A phenylalanine on a helix of the target, an SCP2 domain-containing protein from Rhodococcus, lies among hydrophobic side chains from both helices of an 83-residue minibinder.

Target sequence: MHVTNSTLAVATARLGALTGETPQAEGFRALGIAVRLVIDDSAHVVSLPPERSEAPDVTVALSSSDIVALADGDLGVVQALTQGRLGAQGPIFAAIGFAHVLTTL

Starting binder: KKKKKRKIKKIYKKYKDELRKIIKKLKDFFYERSKNVAVIYFTEDDDEINFFLFVRFKDDEDQKELEKIFRELWELFLRAIRQ

Predicted structure:
């Protein structure tokens, strides 16, 4: 349990790069999508960007450890899809585009 | 200049025939292999293909075949965003 809480905090901190004026946030905004992210090992839901929480384009489900792994380059998008680690509902390229953006963190 | 339409929708419109072929491979793959919960549905609405996917496999051959299909999808996406 202790490790799980720490991993959620790290994932949440990494996701912070998608807001504001970072190059990663600019890359995310260029996709033009609103993501409802379900961090499914903690039942935590994040809206990205936060101001579009009522009208997401895509829902993506990832564990906190897989978010960190994508950001660290330890998990690839094809691997995540193949192993069922990336869950998604909505436009297929929006889900893949979001996973790609996570790998740029 | 005006705010552009979402890049994802433009990409989908340009590549939708190739995307449909890959989605058919995924649809066929999952419908032939009801081993785990894998729900794929497809609606086409204003140049979008939607799917819902949760998959767990324990068979190495199934994973290898699925990986090939997802790699095709990923390579299409990468090609599309370079435009």
């Amino acid at each position: 349990m202790h490790v799980t809480n720490s991993t959620l905090a790290v994932a949440t901190a990494r996701l912070g790069a998608l807001t504001g004026e970072t190059p990663q946030a600019e890359g995310f905004r260029a996709l033009g999508i609103a993501v409802r992210l379900v961090i499914d090992d903690s039942a935590h839901v994040v809206s990205l960007p936060p101001e579009r929480s009522e009208a997401p384009d895509v829902t993506v489900a990832l564990s906190s450890s897989d978010i960190v792994a994508l950001a660290d380059g330890d998990l690839g998008v094809v691997q995540a899809l193949t192993q069922g680690r990336l869950g998604a509902q909505g436009p297929i390229f929006a889900a893949i585009g979001f996973a790609h953006v996570l790998t740029t963190l | 200049k005006k705010k552009k339409k979402r890049k994802i929708k433009k990409i989908y419109k340009k590549y939708k025939d190739e995307l449909r072929k890959i989605i058919k491979k995924l649809k066929d793959f999952f419908y032939e292999r009801s081993k785990n919960v894998a729900v794929i549905y497809f609606t086409e609405d204003d140049d979008e293909i939607n799917f819902f996917l949760f998959v767990r496999f324990k068979d190495d051959e199934d994973q290898k075949e699925l990986e090939k299909i997802f790699r095709e999808l990923w390579e299409l996406f990468l090609r599309a965003i370079r435009q």

This residue is target Phe93. Nearby, the binder's second strand runs along target residues 87 to 92. Structures and binding outcomes alike come from computed predictions, not measurements. Each step mutates the working design, the best binder so far.

## Step 1: Positions 6, 41, 74

We begin with Arg6→Lys/Tyr41→Asp/Trp74→Glu. Loop residue Arg6 hydrogen-bonds to target Gly32, first-strand Tyr41 grazes Gln89, and second-helix Trp74 covers Val77, Val78, Ile96 and His100. With these mutations, predicted affinity falls, so the starting design stays. Lys6 trades Gly32 for a salt bridge to target Asp57, and Glu74 keeps only Val78 and His100. The lost contacts may outweigh the gains.

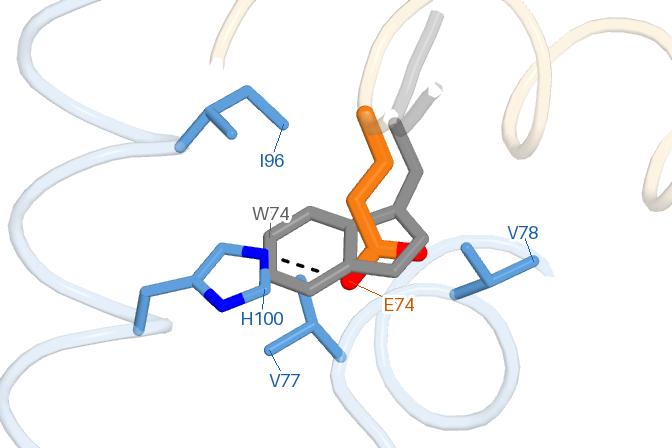
Trp74→Glu, old side chain gray and new orange, with target Val77, Val78, Ile96 and His100 in blue. Each close-up shows one of several predicted models, with close polar atoms joined by dashes; some don't hold up in repeat predictions, and the text doesn't count them.

## Step 2: Positions 48, 49, 77

Next comes Glu48→Asp/Ile49→Thr/Phe77→Leu. In the second strand, Glu48 touches target Pro91 and Ile49 pairs backbones with Ile92; second-helix Phe77 meets target Phe93, Ile96, Gly97 and His100. Set against the working design, the variant's predicted binding is far inferior. No reliable binding arrangement emerges, perhaps because both strand and helix lose hydrophobic surface.

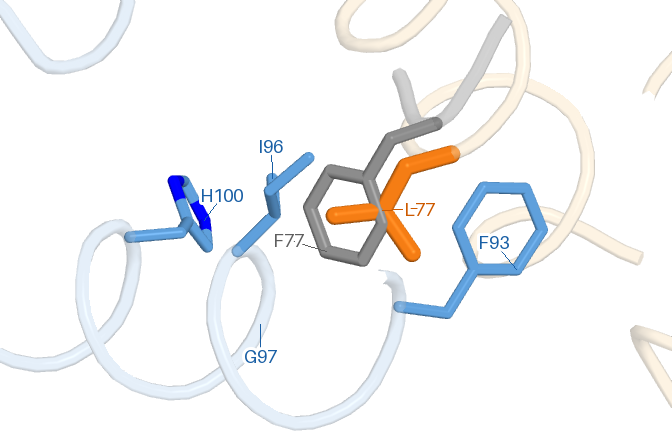
Phe77→Leu beside target Phe93, Ile96, Gly97 and His100.

## Step 3: Positions 6, 23, 53

Arg6→Ser/Ile23→Val/Leu53→Val replaces an arginine near target Arg52, a first-helix residue without steady contact, and a strand residue brushing target Leu86 to Ala88. It is predicted to enhance affinity and is carried forward. Binder Lys7 gains a backbone hydrogen bond with target Leu31. Relief of charge repulsion may help, since lysine in step 1 kept the positive charge.

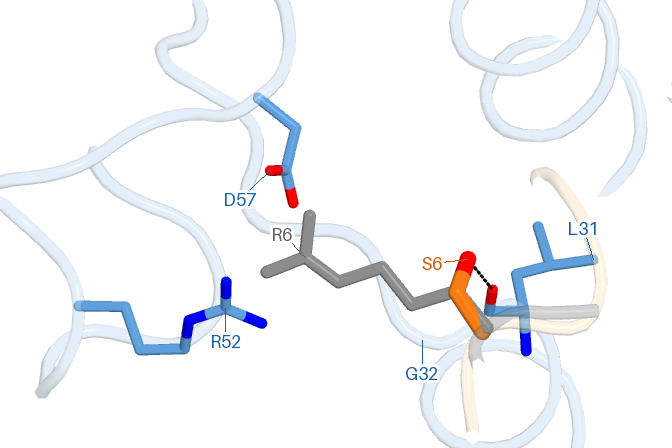
Arg6→Ser with target Leu31, Gly32, Arg52 and Asp57.

## Step 4: Positions 40, 52, 74

Consider Ile40→Leu/Phe52→Ser/Trp74→Glu. Loop residue Ile40 has no lasting contact, strand residue Phe52 grazes target Ala88, and Trp74 covers its helical patch. The predicted effect is reduced binding, and the variant is dropped. Ser52 meets target Gln89, but Glu74 retains only Val78, which binder Arg71 releases. Thinner packing there could be responsible.

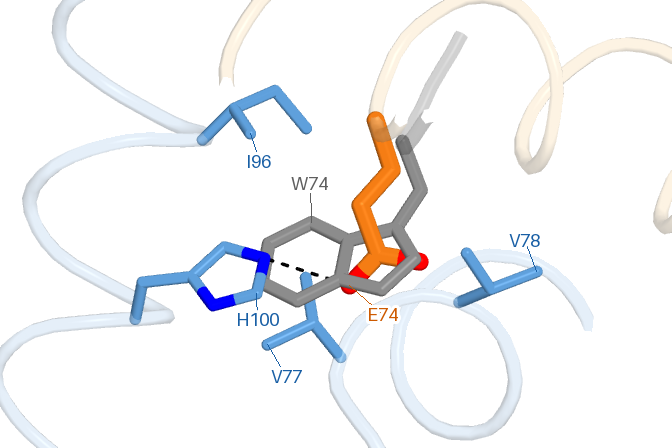
Trp74→Glu facing target Val77, Val78, Ile96 and His100.

## Step 5: Positions 7, 56, 73

In Lys7→Val/Arg56→Gly/Leu73→Asn, the original first-helix lysine bonds to target Leu31, the loop arginine brushes Gln83, and the second-helix leucine rests on Ile92 and Ile96. In silico, these mutations should lower affinity sharply. The binder cannot be placed with confidence. Polar asparagine plausibly suits two isoleucines poorly, though the other mutations may contribute.

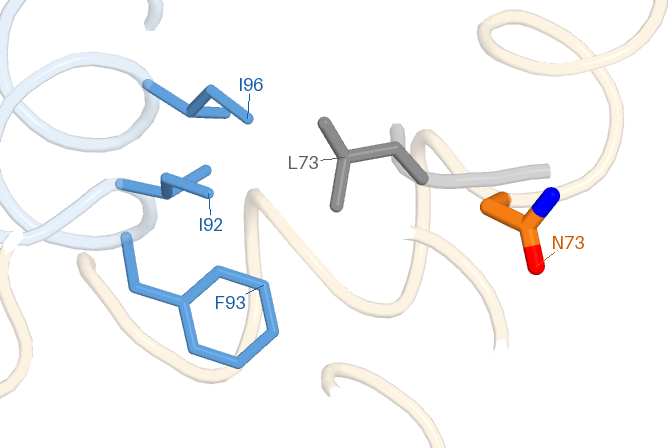
Leu73→Asn, overlaid on the earlier design's pose, with target Ile92, Phe93 and Ile96.

## Step 6: Positions 70, 77

Phe70→Gln/Phe77→Leu removes two rings from the second helix, one against target Leu81 and Thr82, the other spanning Phe93 to His100. With both applied, binding is expected to be greatly reduced. Again no dependable complex emerges, suggesting that this largely nonpolar surface needs at least one of the rings.

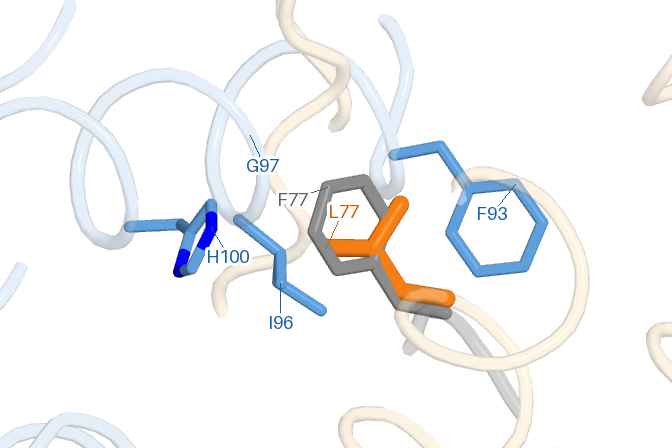
Phe77→Leu, overlaid on the earlier design's pose, with target Phe93, Ile96, Gly97 and His100.

## Step 7: Positions 52, 54, 74

Phe52→Asn/Phe54→Arg/Trp74→Glu replaces aromatics beside target Ala88, Gly87 and the Val78 patch, respectively. Predicted affinity rises, and this becomes the working design. From its loop, Arg54 forms a salt bridge with target Asp40 and hydrogen-bonds to the Gly84 and Arg85 backbones. Asn52 meets target Gln89, and binder Val53 pairs with Ala88. Glu74 also appeared in two weaker variants, so the arginine's polar contacts may be offsetting its cost.

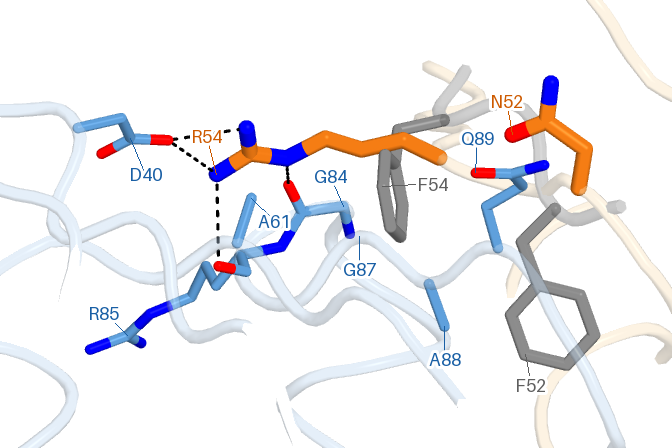
Phe52→Asn/Phe54→Arg with target Asp40, Gly84, Arg85, Gly87, Ala88 and Gln89.

## Step 8: Positions 48, 51

Glu48→Ala/Phe51→Trp alters the second strand, where Glu48 touches target Pro91 and Phe51 sits among Ala88, Ile92 and Ala95. Against the working design, modelled binding is superior, and both mutations are kept. Ala48 still touches Pro91, while Trp51 additionally reaches target Leu81 and Ile96. Fuller hydrophobic packing may help, but neither mutation is tested alone.

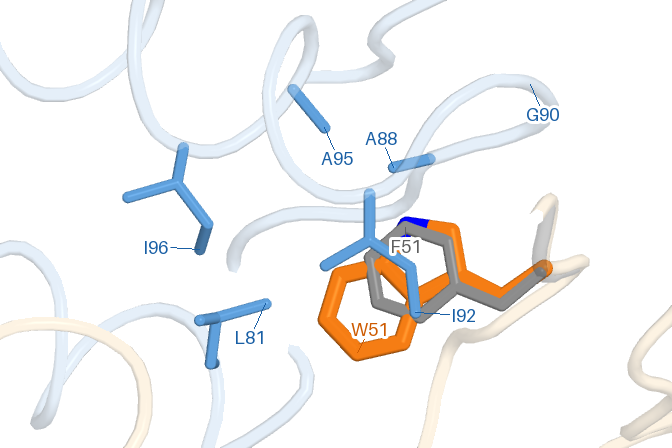
Phe51→Trp among target Leu81, Ala88, Gly90, Ile92, Ala95 and Ile96.

## Step 9: Positions 4, 77

Lys4→Arg/Phe77→Tyr changes a loop residue lacking steady contact and the ring beside target Phe93. It is predicted to preserve affinity, so the working design stands. Tyr77 keeps the phenylalanine's contacts, probably because the aromatic ring survives.

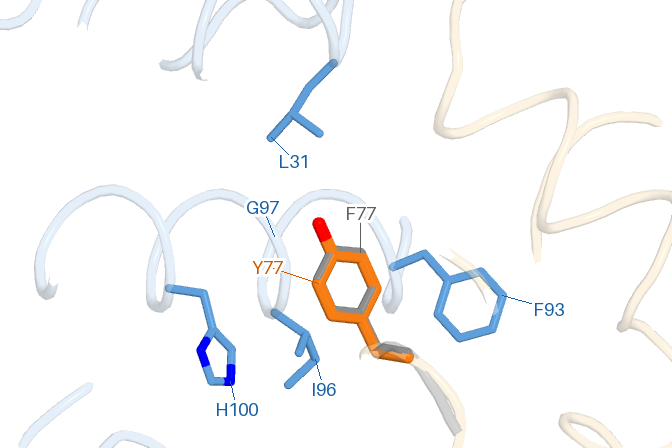
Phe77→Tyr with target Leu31, Phe93, Ile96, Gly97 and His100.

## Step 10: Positions 4, 62, 77

Lys4→Arg/Asp62→Gln/Phe77→Tyr repeats that pair and adds second-helix position 62, which has no steady target contact. The computed effect is a large loss of binding. Binder Ile49 switches its backbone bond from target Ile92 to Gly90. Comparison with step 9 implicates Asp62→Gln, but the contacts do not explain how it would disturb the strand.

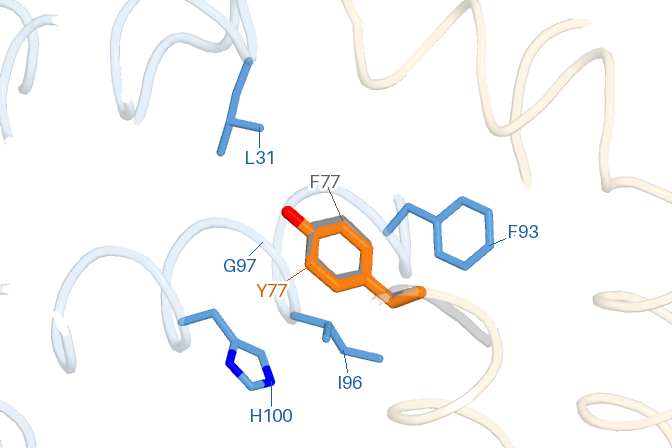
Phe77→Tyr beside target Phe93, Ile96, Gly97 and His100.

## Step 11: Positions 4, 5, 11

Lys4→Arg/Lys5→Leu/Ile11→Met changes two loop lysines off the interface and a first-helix contact with target Phe93. In silico, it should leave affinity about the same, and it is not adopted. Met11 still touches Phe93, although binder Tyr12 no longer does. Another sizeable nonpolar side chain apparently serves here.

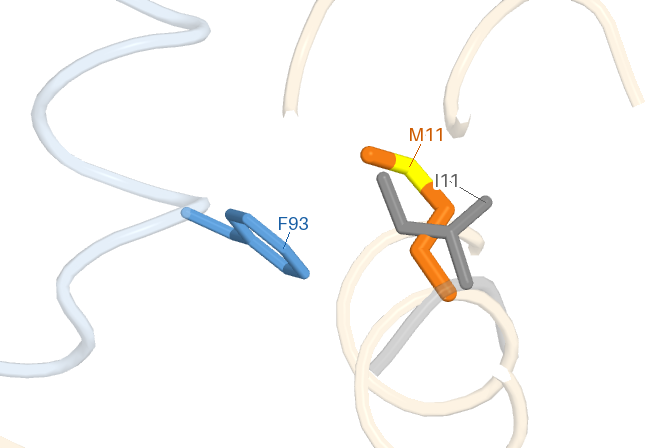
Ile11→Met against target Phe93.

## Step 12: Positions 6, 51, 77

Ser6→Asp/Trp51→Phe/Phe77→Tyr affects contacts with target Gly32, the pocket around Ile92, and the Phe93 helix. Binding is expected to be maintained, leaving the working design unchanged. Phe51 loses target Leu81 and Ile96, while binder Glu74 gains a hydrogen bond to His100. Either these changes compensate, or tryptophan matters less than step 8 suggests.

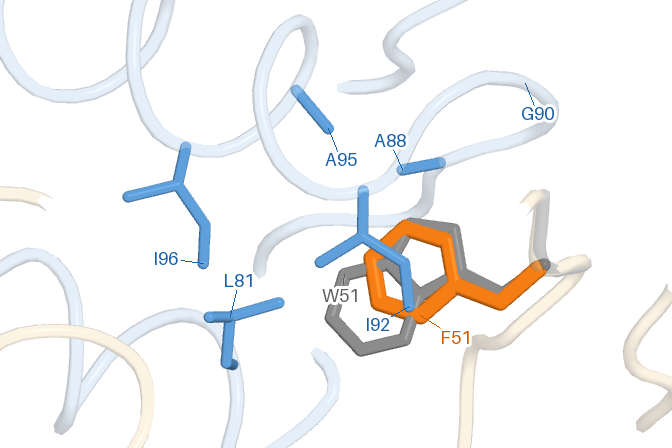
Trp51→Phe among target Leu81, Ala88, Ile92, Ala95 and Ile96.

## Step 13: Positions 11, 19

Ile11→Thr/Leu19→Ile changes two first-helix residues resting on target Phe93. With this pair, predicted affinity falls steeply. Both still touch Phe93, and binder Tyr12 loses it as in step 11, so contacts alone explain little. Threonine's polarity or isoleucine's different branching may spoil the fit.

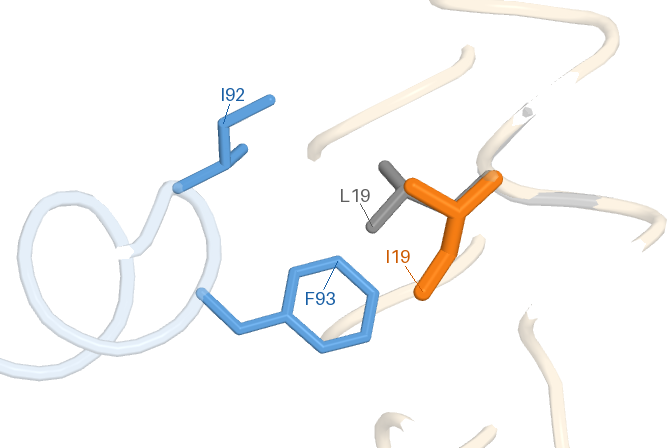
Leu19→Ile near target Ile92 and Phe93.

## Step 14: Positions 5, 77

Lys5→Leu/Phe77→Tyr revisits a noncontacting loop lysine and the ring against the target's Phe93 helix. Predicted binding is indistinguishable from that of the working design, which stays. Tyr77 retains the same partners, and binder Glu74 again bonds to target His100, seemingly to little benefit.

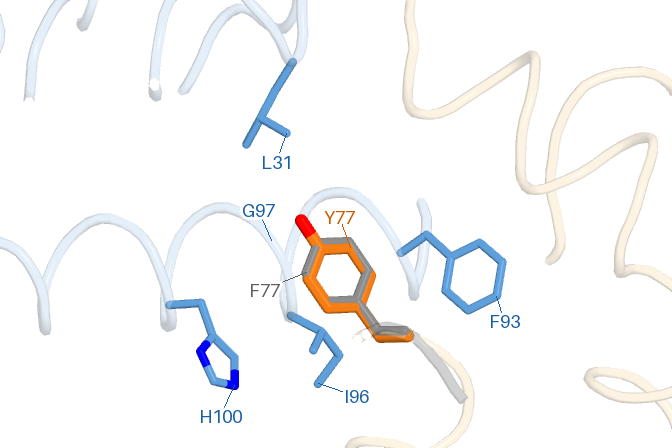
Phe77→Tyr facing target Phe93, Ile96, Gly97 and His100.

## Step 15: Positions 8, 49, 54

Now take Ile8→Val/Ile49→Val/Arg54→Gly. First-helix Ile8 touches target Leu31, Ile33, Phe93 and Ala94; binder Ile49 pairs with Ile92, and Arg54 with target Asp40. The variant is predicted to reduce affinity greatly. Val8 loses Leu31, Val49 shifts its backbone bond to target Gly90, and Gly54 forfeits the salt bridge and hydrogen bonds. Any of these could contribute.

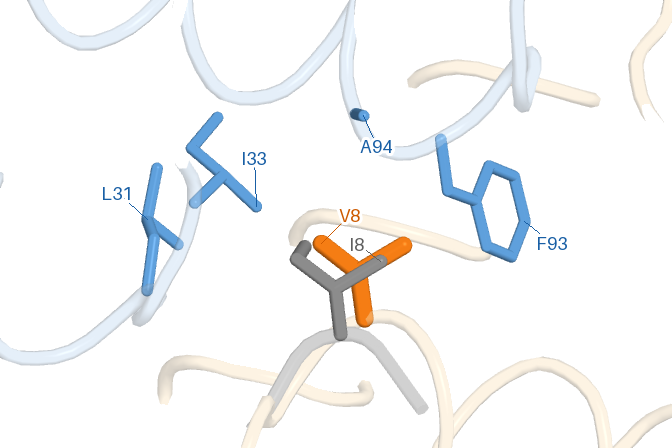
Ile8→Val with target Leu31, Ile33, Phe93 and Ala94.

## Step 16: Positions 4, 5

Lys4→Arg/Lys5→Leu changes only loop residues without steady target contacts. It does essentially nothing to predicted binding and is not kept. Neither replacement engages the target, which probably explains the indifference.

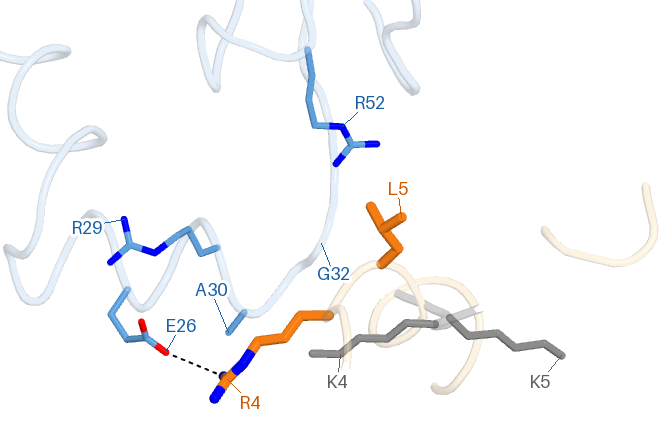
Lys4→Arg/Lys5→Leu, with the old binder overlaid on the new pose, and target Glu26, Arg29, Ala30, Gly32 and Arg52.

## What the predictions favor

The best design comes from step 8 and is predicted to bind far better than the start. It carries Arg6→Ser/Ile23→Val/Glu48→Ala/Phe51→Trp/Phe52→Asn/Leu53→Val/Phe54→Arg/Trp74→Glu.

Final binder: KKKKKSKIKKIYKKYKDELRKIVKKLKDFFYERSKNVAVIYFTEDDDAINWNVRVRFKDDEDQKELEKIFRELEELFLRAIRQ

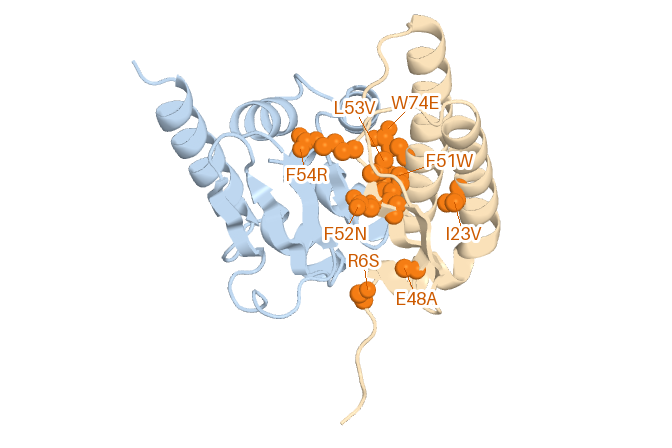
The final complex, target pale blue and binder pale orange, with side chains that differ from the start as orange spheres.

The predictions favor a hydrophobic collar around target Phe93, built from binder Ile8, Leu19, Leu76, isoleucine or methionine at 11, and phenylalanine or tyrosine at 77. Binder Phe70 and Leu73 extend the nonpolar cover over target Leu81, Ile92 and Ile96.

They also favor a strand whose positions 49, 51 and 53 pair backbones with target Ile92, Gly90 and Ala88, with an aromatic at 51. Just beyond it, arginine at 54 reaches target Asp40. Binder position 6 appears to prefer a small residue without positive charge, while 4 and 5 tolerate change and tryptophan at 74 is dispensable in some combinations.

The predictions argue against shrinking the hydrophobic collar or making it polar, shifting the strand pairing, removing Arg54, or replacing Asp62 with glutamine. Because the mutations come in groups, most of these preferences remain inferences.